# Nanobody design against a YdhG-like protein

Target, a YdhG-like domain-containing protein from Bacillota: MTNFENPDIEKLFLNYEDPYRTSLLAIRELIFKTARQVTGVGKLTESLKWGQPTYSTLETKSGTPIRIDRFEEKYVAIFFNCQTVLIEQFRELFPERLMFSKNRAIVLDPLQELPVRELEFCLSAALIYHKNKGFFKNK

Starting nanobody: QLQLVESGGGLVQAGGSLRLSCTASGSTQFMGWFRQGPGKEREFVAVILVINGNTYYVDSVKGRFTISRDNAKNTLYLQMNSLKSEDTAVYYCAAVSSDPSDPGAYWGKGTRVTVSS

Predicted structure:
Amino acid sequence: MTNFENPDIEKLFLNYEDPYRTSLLAIRELIFKTARQVTGVGKLTESLKWGQPTYSTLETKSGTPIRIDRFEEKYVAIFFNCQTVLIEQFRELFPERLMFSKNRAIVLDPLQELPVRELEFCLSAALIYHKNKGFFKNK
Amino acid sequence: QLQLVESGGGLVQAGGSLRLSCTASGSTQFMGWFRQGPGKEREFVAVILVINGNTYYVDSVKGRFTISRDNAKNTLYLQMNSLKSEDTAVYYCAAVSSDPSDPGAYWGKGTRVTVSS
């Protein structure tokens, strides 16, 4: 499990109820794992934005911020900037494997295993979004 | 800077097969194929995450197309089987460099595929 540098964020994760806490911690670990595997991402900055854990590439500026939280009463979500084409592209690739909300979120059932294969693509795309817009843009 | 060279396009009858190749001049972390049909926007076809070998396909080509990579030759392939007239397009190889000093997305010039009825 990747260490928390900010004890307030660690406390936030511990305050989630299960099954949401377990799911959100697993998503957090997958974000850090993905960042380590993808060239050009560098060190992630973990912060809070509107009370939500947020993962940013502040040093390299390679990607767009990723936020995670509970979503509605039953779900967790991974949020992306709605101005990116990310959700549009993910919907084309994973129309049955992933659930989405509008142009800003992947929606996940915390009682199901994470779809790691699909999420590794999506997180990789977000983490290098600004350095490779042409690759992920359909236009 | 990364260079991508496609080959293998041509004219083929519906139901036939064709294999596209794309050779990269340097190291990559994503590689994929896109296509642009007549009067259409460019669309996603298939991608490989080089770091773990995972492949991803748009639904319209699943079961018919196979993306693969030969690491020794630094070459990406697209095996296209059971071709249909709607597969007619210019096919583009695209890649994301894994060179930290020159990150970015790069595109080939494209290779034309025509599927006749």

The site on the target comprised a helical face running from R117 to I128, the C-terminal loop that followed it and carried F135 and F136, and two flanking patches, Q37 to G40 and L93 to P95. In the starting model, nanobody F30, F34, V47, A94, V96 and A105 gathered around target F135. The nanobody's CDR2 met the helix, while Q29 in CDR1 and P100 in CDR3 lay against target T39.

All structures were computed, and statements about binding describe the quality of a predicted interface, untested by experiment. Each step mutated the parent, meaning the best nanobody up to that point.

## 1. T55V

T55V left predicted binding about the same, and the parent was retained. In CDR2, T55 had hydrogen-bonded to target R117 through its backbone, whereas valine only grazed that residue. The two side chains are similar in shape, and neither the hydroxyl nor that bond appeared to matter much.

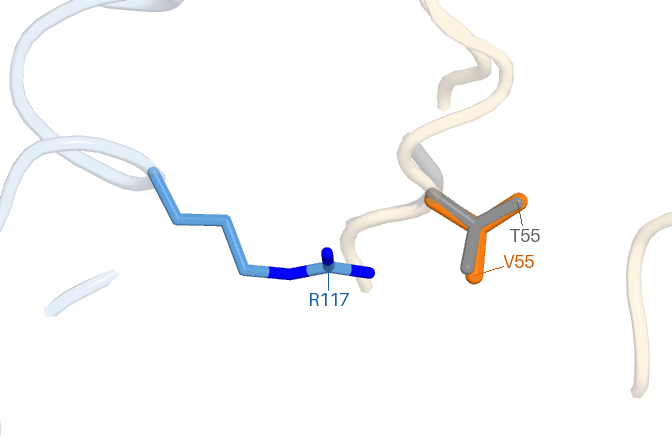
T55V beside target R117, with the old side chain in gray, the new one in orange and target residues in blue. Each close-up shows one of several predicted models, with close polar atoms joined by dashes; the discussion ignores those that don't recur across predictions.

## 2. Q29N

Predicted binding was much weaker with Q29N, which was discarded. Glutamine had both packed against target T39 and hydrogen-bonded to its backbone. Asparagine, one methylene shorter, kept the bond but lost the packing.

Nanobody F30 also lost target F136, and P100 lost target T39. New contacts from nanobody R42 to target N138 and from S98 to target T39 did not compensate. Glutamine's reach probably helped to seat this edge of the interface.

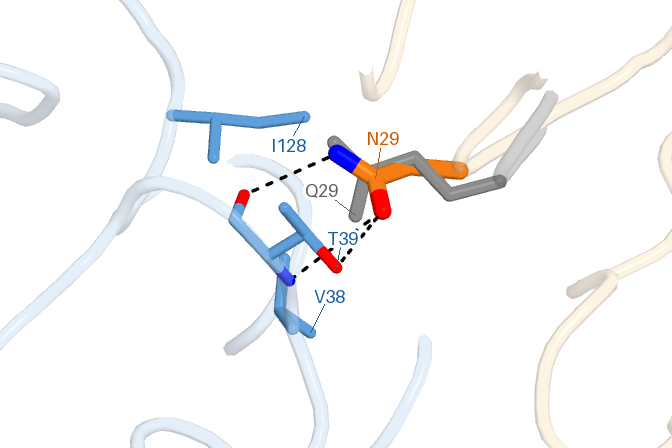
Q29N with target V38, T39 and I128.

## 3. L49F

L49F was expected to help binding and gave a new parent. Leucine, at the start of CDR2, had rested on target F121; phenylalanine instead lay lightly against target Q37, V38 and S124. Nanobody Q29 gained target V38, while F30 lost target I128 and I51 lost target Q37. The larger ring may have filled the space between the helix and the Q37 patch better, but the contacts did not clearly explain the gain.

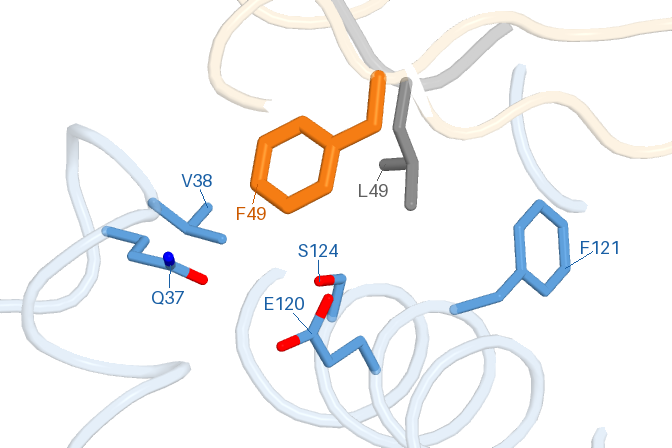
L49F among target Q37, V38, E120, F121 and S124.

## 4. A94L

A94L made predicted binding far weaker and was dropped. Framework residue A94 had packed against target F135, and with leucine there the nanobody could not be placed reliably. Alanine's small methyl group probably left room for the target's ring that leucine took away.

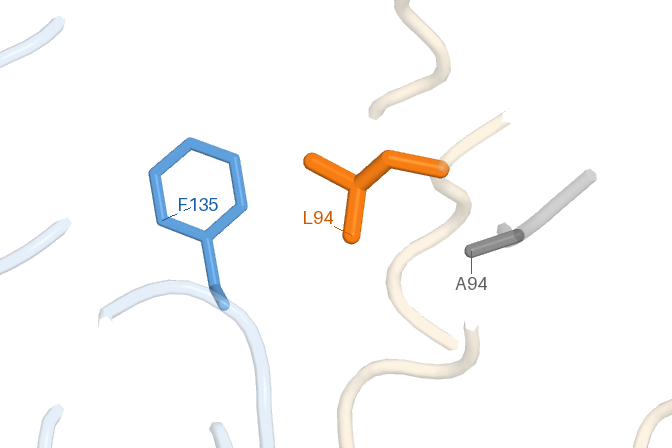
A94L next to target F135.

## 5. Y56W+V96L

With Y56W+V96L, predicted binding was stronger, and both mutations joined L49F in the parent. Tryptophan kept tyrosine's packing on target F94, R117 and F121 and the hydrogen bond to the R117 backbone, and it also reached E120. At the base of CDR3, leucine kept valine's contacts with target N132 and F135 and added F136.

Elsewhere, nanobody F49 gained target E120, while Q29 lost target V38 and V47 lost target F121. Both mutations enlarged a side chain while preserving its character, plausibly covering more of the target, but their contributions were not separated here.

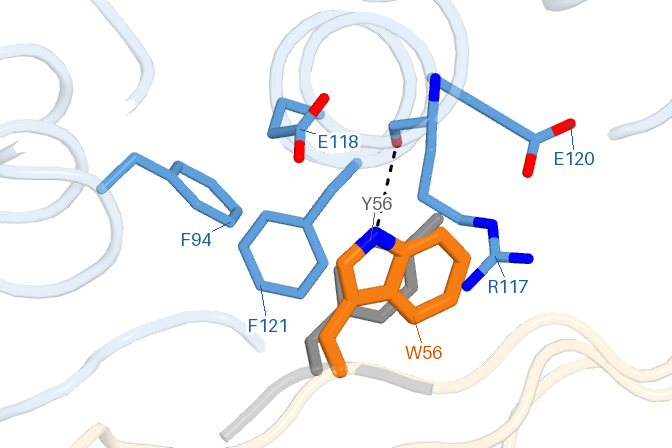
Y56W with target F94, R117, E118, E120 and F121.

## 6. N52Q+W56Y

N52Q+W56Y was expected to hurt binding badly, so the parent stood. N52 had hydrogen-bonded to target E120, and W56 had spanned target F94, R117, E120 and F121. The variant had no dependable binding mode. Lengthening the amide while shrinking the ring may have loosened CDR2's hold on the helix, although either mutation could have been responsible.

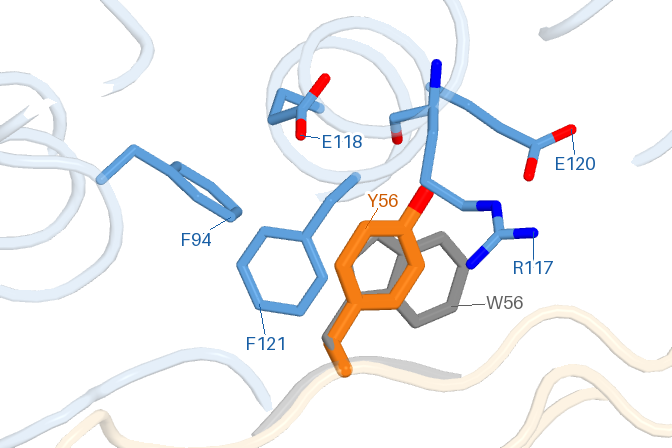
W56Y with target F94, R117, E118, E120 and F121, the variant overlaid on the parent's pose.

## 7. P103V+G104T

P103V+G104T strengthened predicted binding, and the pair was carried forward. In the parent, both CDR3 residues had only brushed target K131. V103 now packed against target T39, G40 and I128, while T104 made glancing contact with target K131 and K133. Nanobody F30 lost target S124.

The contacts suggested that valine usefully bridged the T39 loop and the end of the helix. However, replacing a proline and a glycine also changes the shapes a loop can adopt, so the credit belonged to the pair.

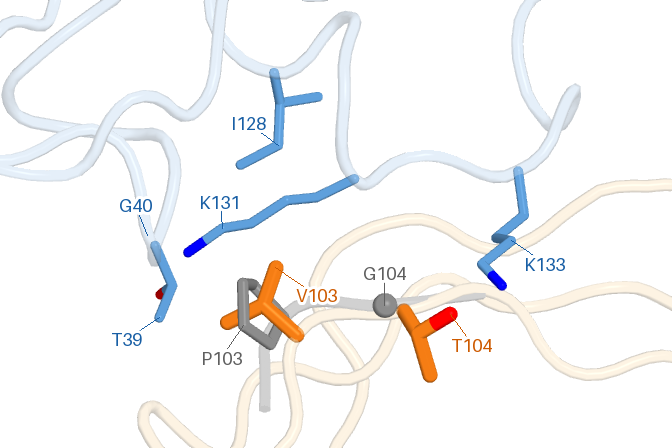
P103V+G104T with target T39, G40, I128, K131 and K133.

## 8. Q29S+P100Y

Predicted binding fell sharply with Q29S+P100Y, and neither mutation was kept. Q29 and P100 had both rested on target T39. The variant docked differently, with S29 against target F136 and Y100 against target V85, Y129, N132 and K133, hydrogen-bonding to N132. Tyrosine's many contacts thus belonged to a poorer arrangement overall, perhaps because both positions had let go of T39.

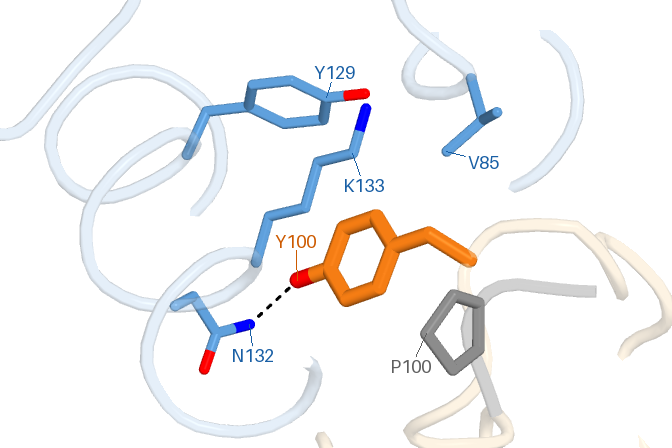
P100Y with target V85, Y129, N132 and K133, the parent overlaid on the new pose.

## 9. Q29G+F30V

Q29G+F30V was rejected with far weaker predicted binding. Q29 had held target T39, and F30 had packed against target V38, F135 and F136. With both trimmed, the model found no convincing placement. The likely cost was the loss of CDR1 side chains that linked two parts of the site, possibly compounded by glycine's flexibility.

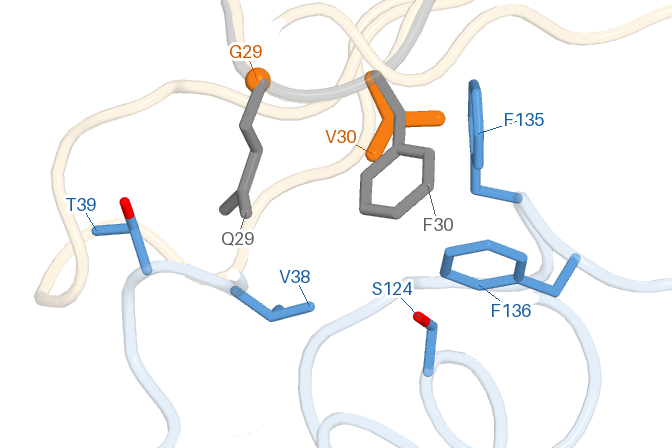
Q29G+F30V with target V38, T39, S124, F135 and F136, the variant overlaid on the parent's pose.

## 10. G32T+V103R

G32T+V103R greatly weakened predicted binding and was set aside. Nanobody G32 had just reached target F135, and V103 had packed against target T39, G40 and I128. The variant's position on the target was uncertain. Threonine may have crowded F135, and a long, charged arginine may have suited valine's small patch poorly, especially near target K131. The step could not distinguish these explanations.

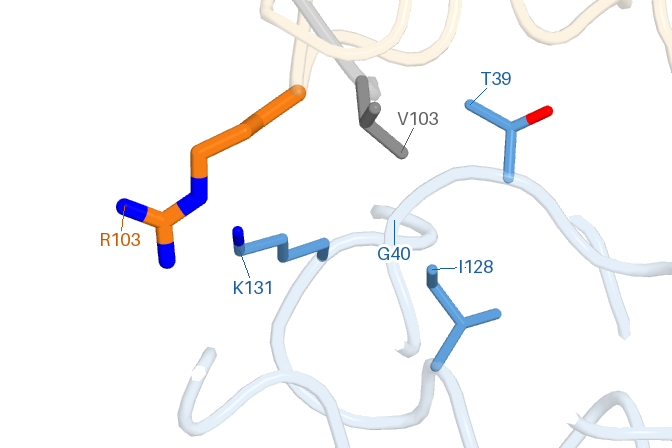
V103R with target T39, G40, I128 and K131, the variant overlaid on the parent's pose.

## 11. W56Y+S97L

For W56Y+S97L, predicted binding was much weaker, leaving the parent unchanged. The nanobody shifted, and Y56 packed against and hydrogen-bonded to target S124 in place of tryptophan's contacts around R117 and F121. Nanobody position 97 had no consistent target contact as either serine or leucine. Losing tryptophan was a plausible cause, but leucine could also have acted indirectly by reshaping CDR3.

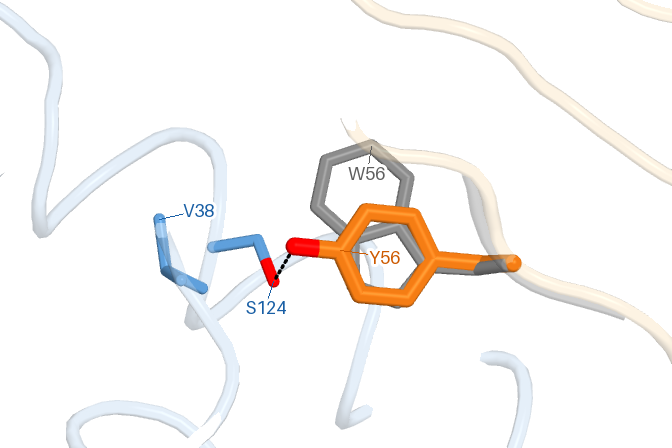
W56Y with target V38 and S124, the parent overlaid on the new pose.

## 12. Q29A+L96K

Q29A+L96K was expected to hurt binding severely and was not adopted. In the parent, Q29 had engaged target T39 and L96 had packed against target N132; no reliable complex emerged for the variant. Alanine lacks glutamine's reach and amide, while lysine would bring a charge close to the nonpolar cluster around target F135. Either could have accounted for the loss.

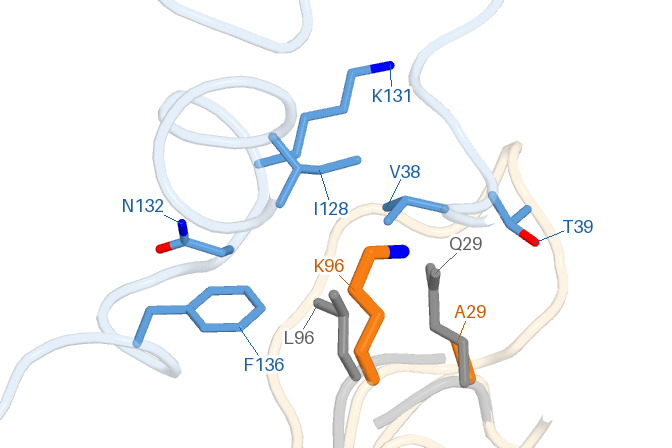
Q29A+L96K with target V38, T39, I128, K131, N132 and F136, the variant overlaid on the parent's pose.

## 13. T104A

T104A gave weaker predicted binding, so threonine stayed. T104 had lightly touched target K131 and K133, and alanine kept only the touch on K131. Nanobody T55 regained its backbone hydrogen bond to target R117, and L96 gained target I128, so the contacts explained the decline poorly. Threonine's branched, polar side chain may have supported the loop's shape or suited the nearby lysines.

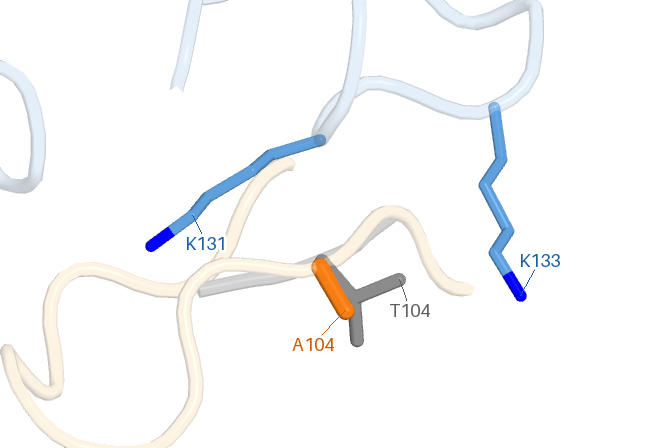
T104A beside target K131 and K133.

## 14. M31G+A94V

Much weaker predicted binding ruled out M31G+A94V. Nanobody M31 had skimmed target F135, and A94 had packed against it. The variant sat in a different orientation, with G31 lacking a stable contact and V94 meeting target L93. As in step 4, a larger residue at position 94 may have displaced F135, though removing methionine could also have unsettled the nanobody's own packing.

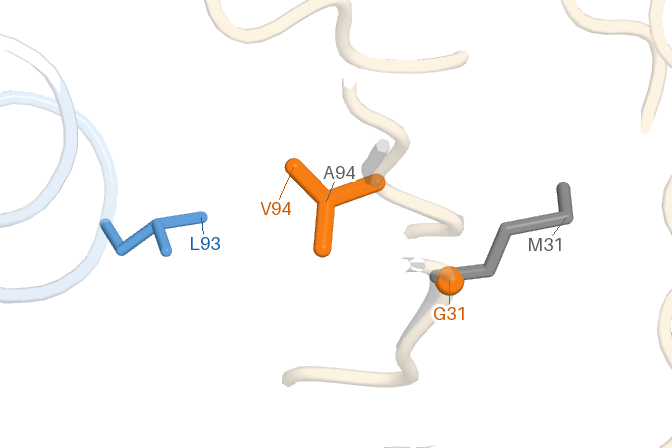
M31G+A94V with target L93, the parent overlaid on the new pose.

## 15. W56Y+V103P

W56Y+V103P, which restored two starting residues, made predicted binding far weaker and was discarded. The binding mode changed: Y56 packed against target E120 and S124 and hydrogen-bonded to S124, while position 103 left target T39, G40 and I128 for E88. This was consistent with W56 and V103 helping to fix the orientation, without showing which mattered more. Residues tolerated at the start were not necessarily tolerated once others had changed.

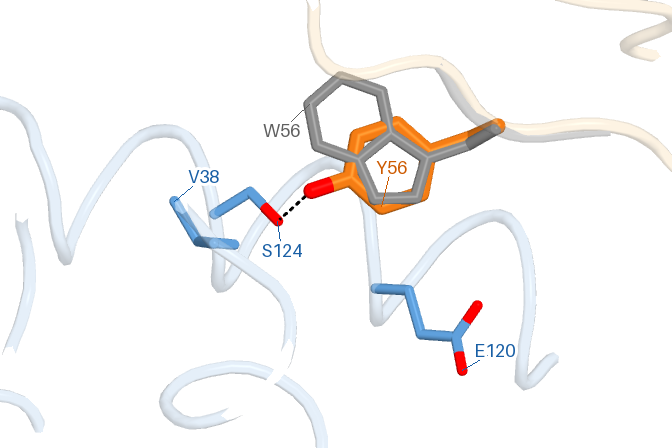
W56Y with target V38, E120 and S124, the parent overlaid on the new pose.

## The resulting design

The best design came from step 7 and carried L49F+Y56W+V96L+P103V+G104T. Its predicted binding was far stronger than that of the starting nanobody, and its interface was modelled with confidence.

Final nanobody: QLQLVESGGGLVQAGGSLRLSCTASGSTQFMGWFRQGPGKEREFVAVIFVINGNTWYVDSVKGRFTISRDNAKNTLYLQMNSLKSEDTAVYYCAALSSDPSDVTAYWGKGTRVTVSS

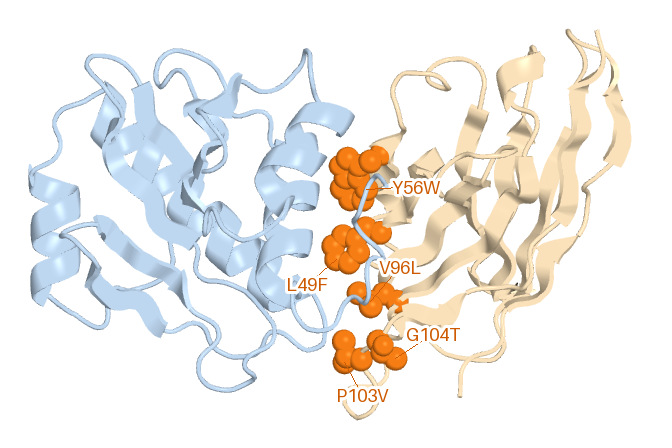
The final complex, with the target in pale blue, the nanobody in pale orange and side chains that differ from the start as orange spheres.

## What the target wanted from a binder

The predictions favored a nonpolar cradle for target F135, formed by nanobody F30, F34, V47 and a small A94, with L96 alongside on target N132. On the helix they favored large aromatics: W56 across target F94, R117, E120 and F121, and F49 between target Q37 and E120. The short amides of nanobody N52 and N54 supplied hydrogen bonds to target E120, with N54 also bonding to R117. Framework F44 packed against target L93, F121 and N138.

At target T39, the favored arrangement was a full-length glutamine at nanobody position 29, accompanied by compact, nonpolar P100 and V103. Threonine was preferred to alanine at 104.

The single mutations to avoid were Q29N, A94L and, less severely, T104A. Evidence from pairs, and therefore less certain, also argued against positive charges at nanobody positions 96 and 103, added bulk at 32 or 100, a smaller side chain at 30 and a return to tyrosine at 56. Every variant that moved to a different pose had far weaker predicted binding, whatever new contacts it made.